# An antibody Fv against a YopX domain protein

The target was a YopX protein domain-containing protein from Bacillota, and the sequence used may be just one domain of it. The site comprised strand residues, among them tryptophan, valines, aspartates and an arginine, together with loops bearing a tryptophan, a tyrosine and an isoleucine. All structures and binding outcomes here were estimated by computation, and none was measured.

Target sequence: MAKFEWIEFEVTEDIYWDDWGRFVKVFSKGQICKGKLYDDGVIVAESPYYEGISDSVDLSRIKILHDN

Starting Fv: VH: EVQLLESGGGLVRPGGSLRLSCAASEFTVRHYAMVWVRQAPGKGLEWVSAISRFEGAPYYADSVKSRFTISRDNSKNTLYLQMNSLRAEDTAVYYCARIDRATHHDDDLWGRGTLVTVSS VL: QSVLTQPPSVSAAPGQKVAVSCSGSSSIDGNFGISWYQQLPGTAPKLLIYDNYRRPSGIPDRFSGSKSGTSATLGITGLQTGDEADYYCGTFDSAQRVPVFGGGTRLTVL

Binder residues are marked HC (heavy chain) or LC (light chain) and numbered sequentially along each chain, not by an antibody scheme. Unmarked residues belong to the target. Each round was compared with the parent sequence, meaning the best design up to that point.

In the starting model, residues from both chains surrounded Trp20. CDR-H2 hydrogen-bonded to Asp19, formed a salt bridge with Asp55, and laid HC Phe54 against Trp17, Val24, Val26, Tyr50 and Ile53.

## CDR-H2 beside Asp19 and Arg22

Round 1 made the change HC Glu55→Leu in CDR-H2, and predicted affinity increased. The glutamate had only grazed Asp19, whereas the leucine packed against Val24 and made a backbone hydrogen bond to Asp19. Replacing an acid near an aspartate with a nonpolar group that could cover a valine probably explained the gain. This design became the parent sequence.

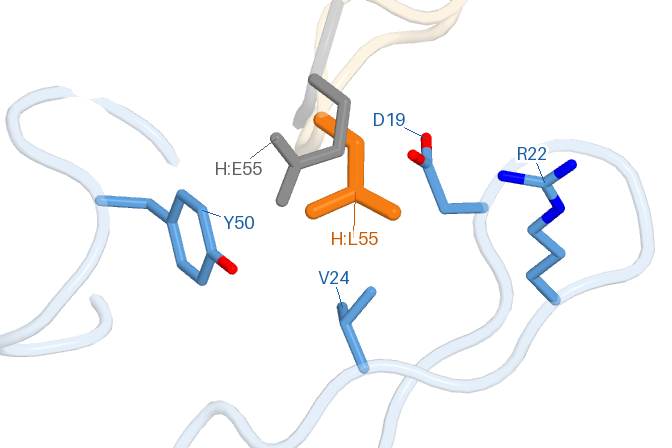
HC Glu55→Leu near Asp19, Arg22, Val24 and Tyr50, with the old side chain in gray, the new one in orange and target residues in blue. These views use one predicted model apiece and draw its polar contacts as dashes; the text counts only contacts that most of the models share.

In round 2, HC Tyr59→Ser, also in CDR-H2, scored about level with the parent sequence and was not kept. The tyrosine had rested on Trp20 and hydrogen-bonded to Arg22, while the serine made no lasting contact. HC Leu55 picked up packing against Arg22, which may have compensated, but the tyrosine appeared dispensable.

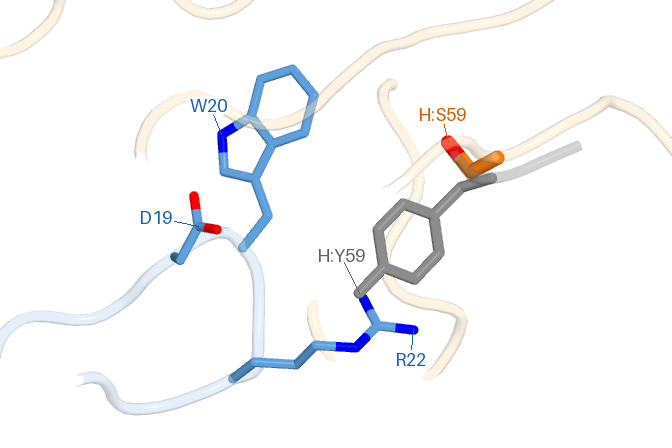
HC Tyr59→Ser with Asp19, Trp20 and Arg22.

Round 3 tried HC Leu55→Phe, with no appreciable change in predicted affinity. The ring kept the Val24 contact and reached Arg22, but the backbone hydrogen bond to Asp19 was lost. Either nonpolar side chain seemed adequate, and leucine stayed.

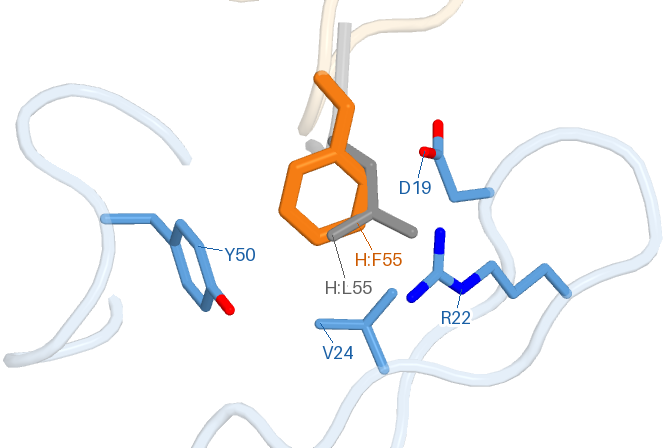
HC Leu55→Phe with Asp19, Arg22, Val24 and Tyr50.

## CDR-H2, CDR-H3 and the Trp20 pocket

Round 4 combined HC Ser52→Tyr, HC Phe54→Asn and HC Tyr59→Gly in CDR-H2 with HC His104→Arg in CDR-H3. The result was a large predicted loss, and the set was dropped. No reliable bound structure emerged, so the new contacts were unknown. The changes removed the serine bonded to Asp19, the rings against the hydrophobic patch and Trp20, and a histidine touching Tyr38, Asp40 and Val42. None could be blamed individually.

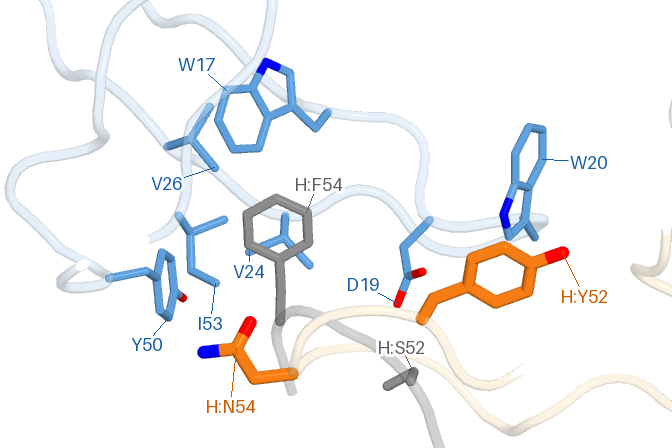
HC Phe54→Asn and HC Ser52→Tyr with Trp17, Asp19, Trp20, Val24, Val26, Tyr50 and Ile53.

With HC Asp106→Ala in CDR-H3, round 5 scored below the parent sequence and was set aside. Neither side chain held a steady contact with the target, so direct contacts did not explain the result. HC Ala102 lost its packing against Asp55, hinting that the aspartate might help shape the loop.

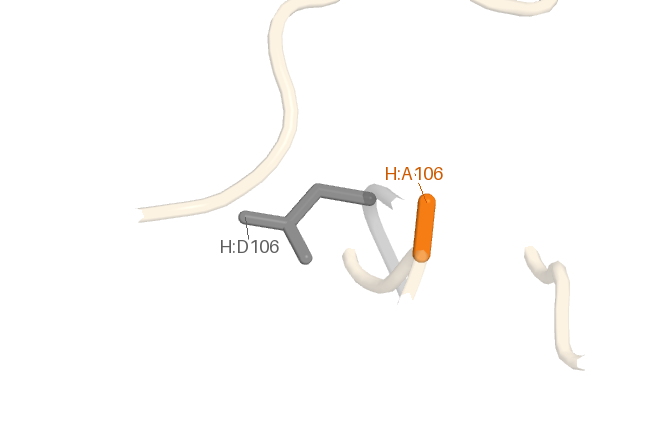
HC Asp106→Ala, with no target residue near enough to be drawn.

Round 6 introduced HC Ala50→Gln in CDR-H2, and predicted affinity decreased sharply. The glutamine touched Trp20 as the alanine had, but HC Val35 and LC Pro99 both lost contact with that ring. A longer, polar side chain probably crowded the pocket, and a new salt bridge from LC Arg97 to Asp18 did not make up for it. Alanine was retained.

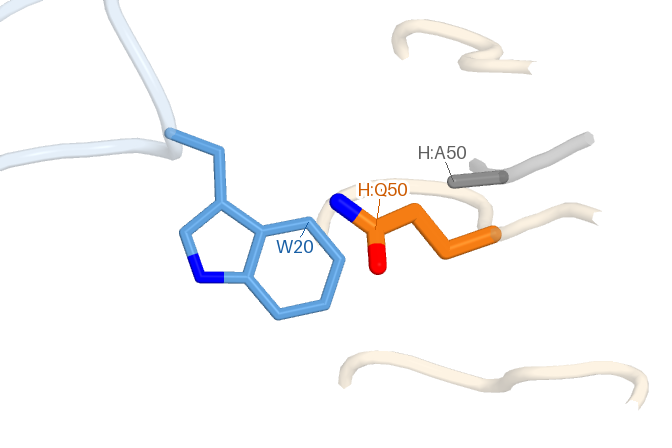
HC Ala50→Gln with Trp20.

## The hydrophobic patch and the CDR3 loops

Round 7 brought together HC Phe54→Ile in CDR-H2, HC Ile99→Val in CDR-H3 and LC Arg97→Ala in CDR-L3. This design was expected to be a stronger binder and became the parent sequence. The isoleucine kept the backbone bond to Asp19 and most of the phenylalanine's packing, missing Val26 in this model. HC position 99 had no steady target contact with either residue. LC Arg97 had lain against Gly21 and Arg22, placing like charges together, whereas the alanine only brushed Trp20. Relief of that repulsion was a plausible cause, though it was not tested alone.

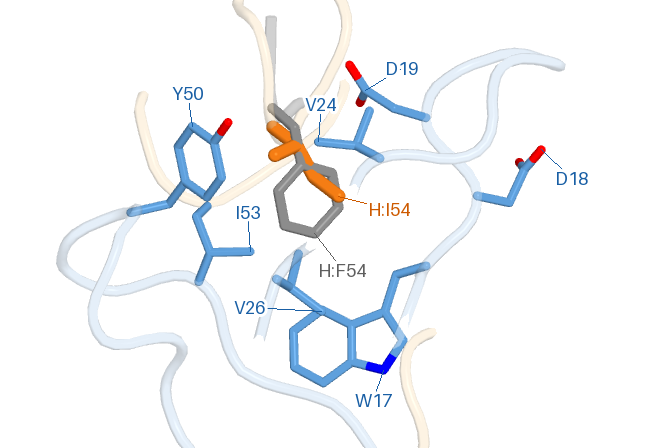
HC Phe54→Ile with Trp17, Asp18, Asp19, Val24, Val26, Tyr50 and Ile53.

In round 8, HC Asp100→Gly, HC Arg101→Leu and HC Thr103→Ser in CDR-H3 were joined by LC Pro99→Tyr. They gave a predicted gain, and all were carried forward. HC Thr103 had bonded to Asp55 through backbone and packed on Ser56, while the serine both hydrogen-bonded to Asp55 and packed against it. HC position 100 stayed clear of the target, HC Leu101 came lightly against Ser54 and Asp55, and LC Tyr99 touched Trp20 less than the proline had. HC His104 left Tyr38 and Asp40 and bonded to Ser54. The loop seemed to have resettled on Ser54 and Asp55, although no single change could be credited.

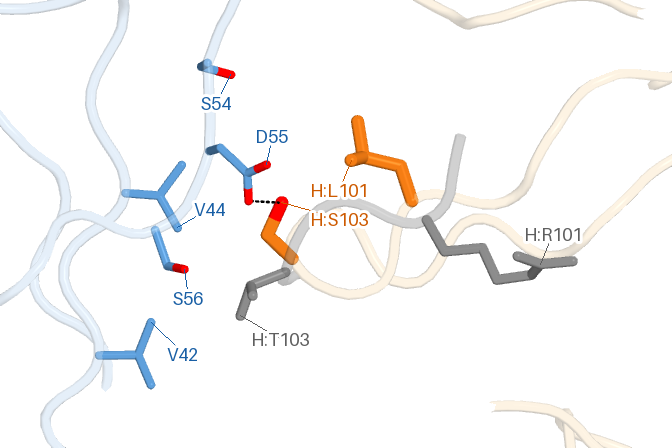
HC Thr103→Ser and HC Arg101→Leu with Val42, Val44, Ser54, Asp55 and Ser56.

## Around Asp19 and the Glu51–Asp55 stretch

Round 9 tested HC Ser52→Asp, HC Tyr59→Phe and HC Ser103→Thr. Predicted affinity decreased, so the parent sequence stood. HC Asp52 gained a salt bridge to Arg22 but replaced the hydrogen bond to Asp19 with a close approach of like charges. HC Phe59 still packed on Trp20. HC Thr103 shifted from Asp55 to Ser56, and HC His104 lost its bond to Ser54. Either the repulsion or the loosened CDR-H3 could have been responsible.

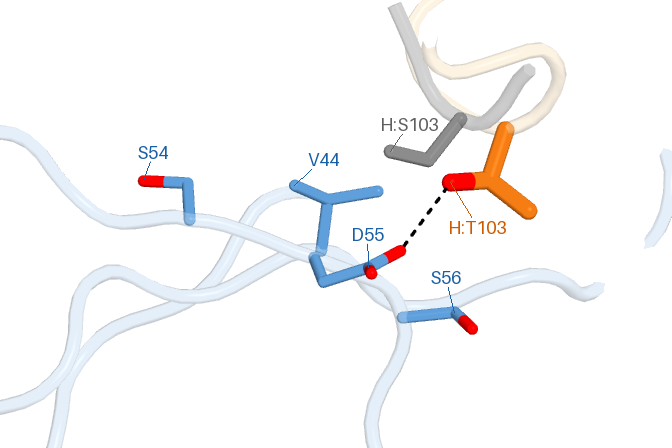
HC Ser103→Thr with Val44, Ser54, Asp55 and Ser56.

For round 10, HC Arg30→Lys and HC His31→Tyr in CDR-H1 accompanied HC Leu101→Met. The design scored much like the parent sequence and was not adopted. The lysine only skimmed Ile53, where the arginine had packed, but the tyrosine extended the histidine's Gly52 contact to Ile53. The methionine lay more firmly on Asp55 than the leucine had. These small shifts may have cancelled out.

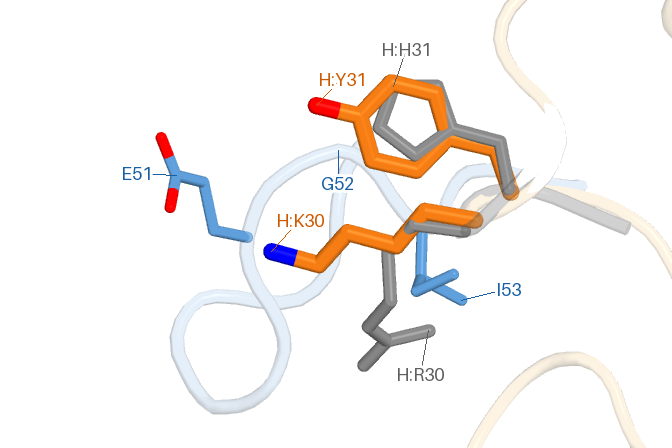
HC His31→Tyr and HC Arg30→Lys with Glu51, Gly52 and Ile53.

HC Ser52→Arg, in round 11, was expected to be a much weaker binder and was discarded. The arginine formed a salt bridge with Asp19 in place of the serine's hydrogen bond and touched Trp20, but it also approached Arg22. HC Ile54 lost Trp17, and HC Ser103 lost its bond to Asp55. Together with the tyrosine and aspartate combinations, this suggested that the position suited a small, neutral residue, since either charge would meet a like one nearby.

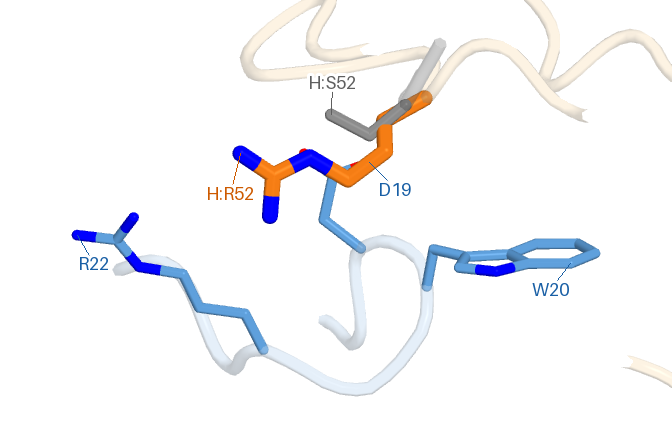
HC Ser52→Arg with Asp19, Trp20 and Arg22.

Round 12 made the changes HC Arg30→Asn, HC Arg53→Lys and HC Ile54→Gly. It scored far below the parent sequence and was abandoned. The asparagine had little contact with Ile53. The lysine preserved the Asp55 salt bridge but not the hydrogen bonds to Asp19 and Ser54. Glycine gave up the packing on Trp17, Val24, Val26 and Tyr50, and neighbouring HC Leu55 lost its bond to Asp19. Uncovering the hydrophobic patch was the likeliest cause, though it was not isolated.

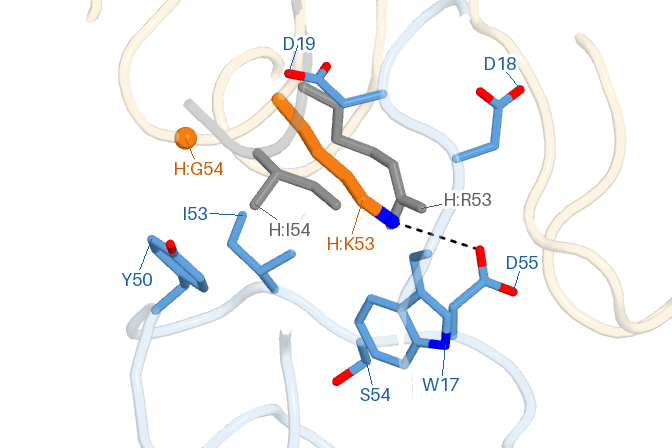
HC Arg53→Lys and HC Ile54→Gly with Trp17, Asp18, Asp19, Tyr50, Ile53, Ser54 and Asp55.

## CDR-L3 and the rim of CDR-H2

Round 13 combined HC Leu55→Trp and HC Ser103→Pro with LC Phe92→Trp and LC Tyr99→His, for a predicted loss. HC Trp55 kept the leucine's contacts apart from Tyr50. HC Pro103, lacking a hydroxyl, left Asp55 for Val42. LC Trp92 held Trp20 but not Gly21, and LC His99 lost the tyrosine's faint contact. HC Val35 and HC Trp47 also parted from Trp20, so the pocket may have been distorted. None of these changes was kept.

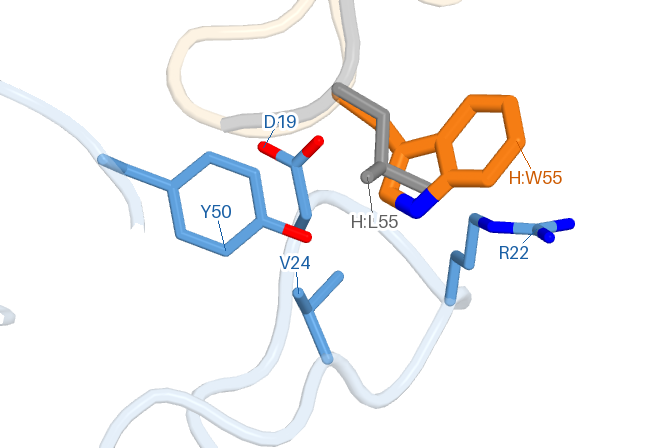
HC Leu55→Trp with Asp19, Arg22, Val24 and Tyr50.

In round 14, HC Gly56→Asp in CDR-H2 left predicted affinity essentially unchanged. Both residues made only marginal contact with Asp19, so the added charge probably lay too far out to matter. Glycine remained.

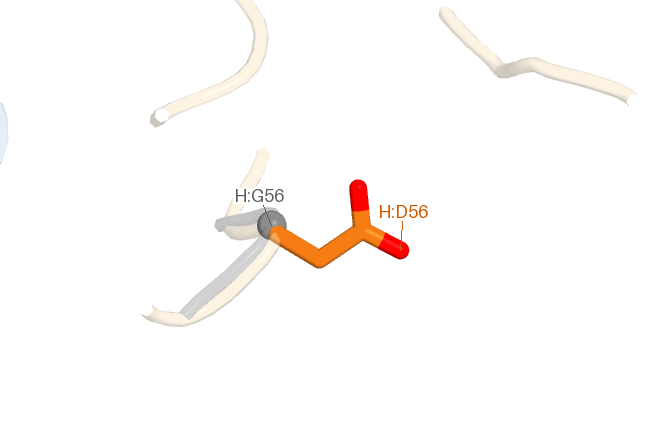
HC Gly56→Asp, with no target residue within drawing range.

Round 15 tried HC Tyr59→Phe alone, which scored on a par with the parent sequence and was not taken up. Both rings packed on Trp20, so the hydroxyl appeared unnecessary. This pointed to HC position 52 or 103 as the source of the predicted loss in round 9.

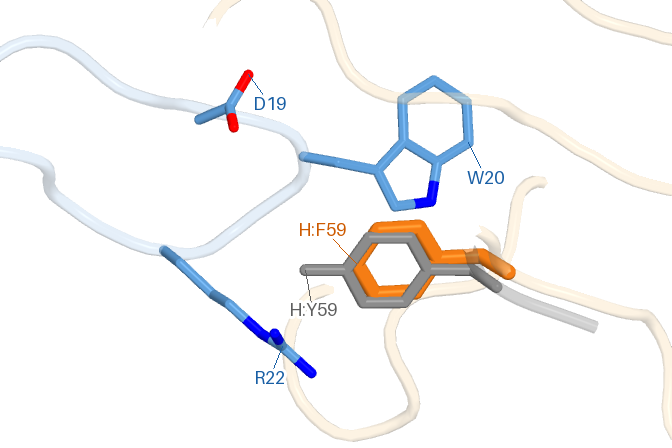
HC Tyr59→Phe with Asp19, Trp20 and Arg22.

## The resulting complex

The best design was that of round 8, which had a confidently modelled interface and a large predicted gain over the start. It carried HC Phe54→Ile, HC Glu55→Leu, HC Ile99→Val, HC Asp100→Gly, HC Arg101→Leu, HC Thr103→Ser, LC Arg97→Ala and LC Pro99→Tyr.

Final Fv: VH: EVQLLESGGGLVRPGGSLRLSCAASEFTVRHYAMVWVRQAPGKGLEWVSAISRILGAPYYADSVKSRFTISRDNSKNTLYLQMNSLRAEDTAVYYCARVGLASHHDDDLWGRGTLVTVSS VL: QSVLTQPPSVSAAPGQKVAVSCSGSSSIDGNFGISWYQQLPGTAPKLLIYDNYRRPSGIPDRFSGSKSGTSATLGITGLQTGDEADYYCGTFDSAQAVYVFGGGTRLTVL

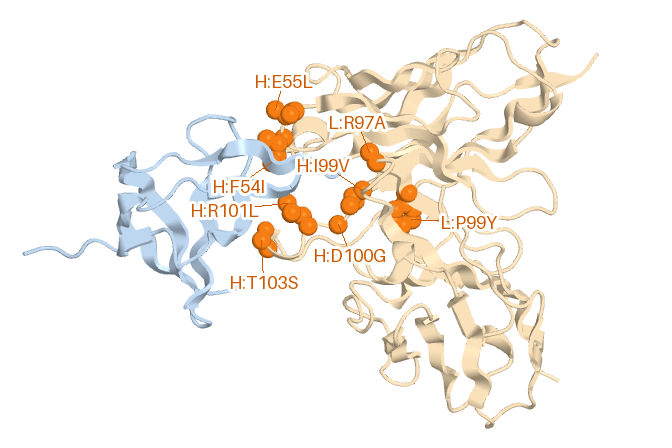
The whole final complex, with the target in pale blue, the binder in pale orange and side chains that differ from the start as orange spheres.

## What the target wants from a binder

The predictions favored a nonpolar pocket for Trp20, formed by HC Val35, HC Trp47, LC Phe92 and a small HC Ala50. They also favored hydrophobic cover for Trp17, Val24, Val26 and Tyr50, with isoleucine or phenylalanine at HC position 54 and leucine or phenylalanine at HC position 55.

The preferred polar contacts came from HC Ser52 and the CDR-H2 backbone at Asp19, HC Arg53 and HC Ser103 at Asp55, and HC His104 at Ser54. HC positions 56 and 59 were tolerant of the single changes tried.

The predictions argued against glutamine in the Trp20 pocket, bulk or charge at HC position 52, glutamate at HC position 55, and loss of HC Asp106. Less certainly, because the evidence came from combined changes, they disfavored a tiny or polar residue at HC position 54 and an arginine at LC position 97 beside Arg22.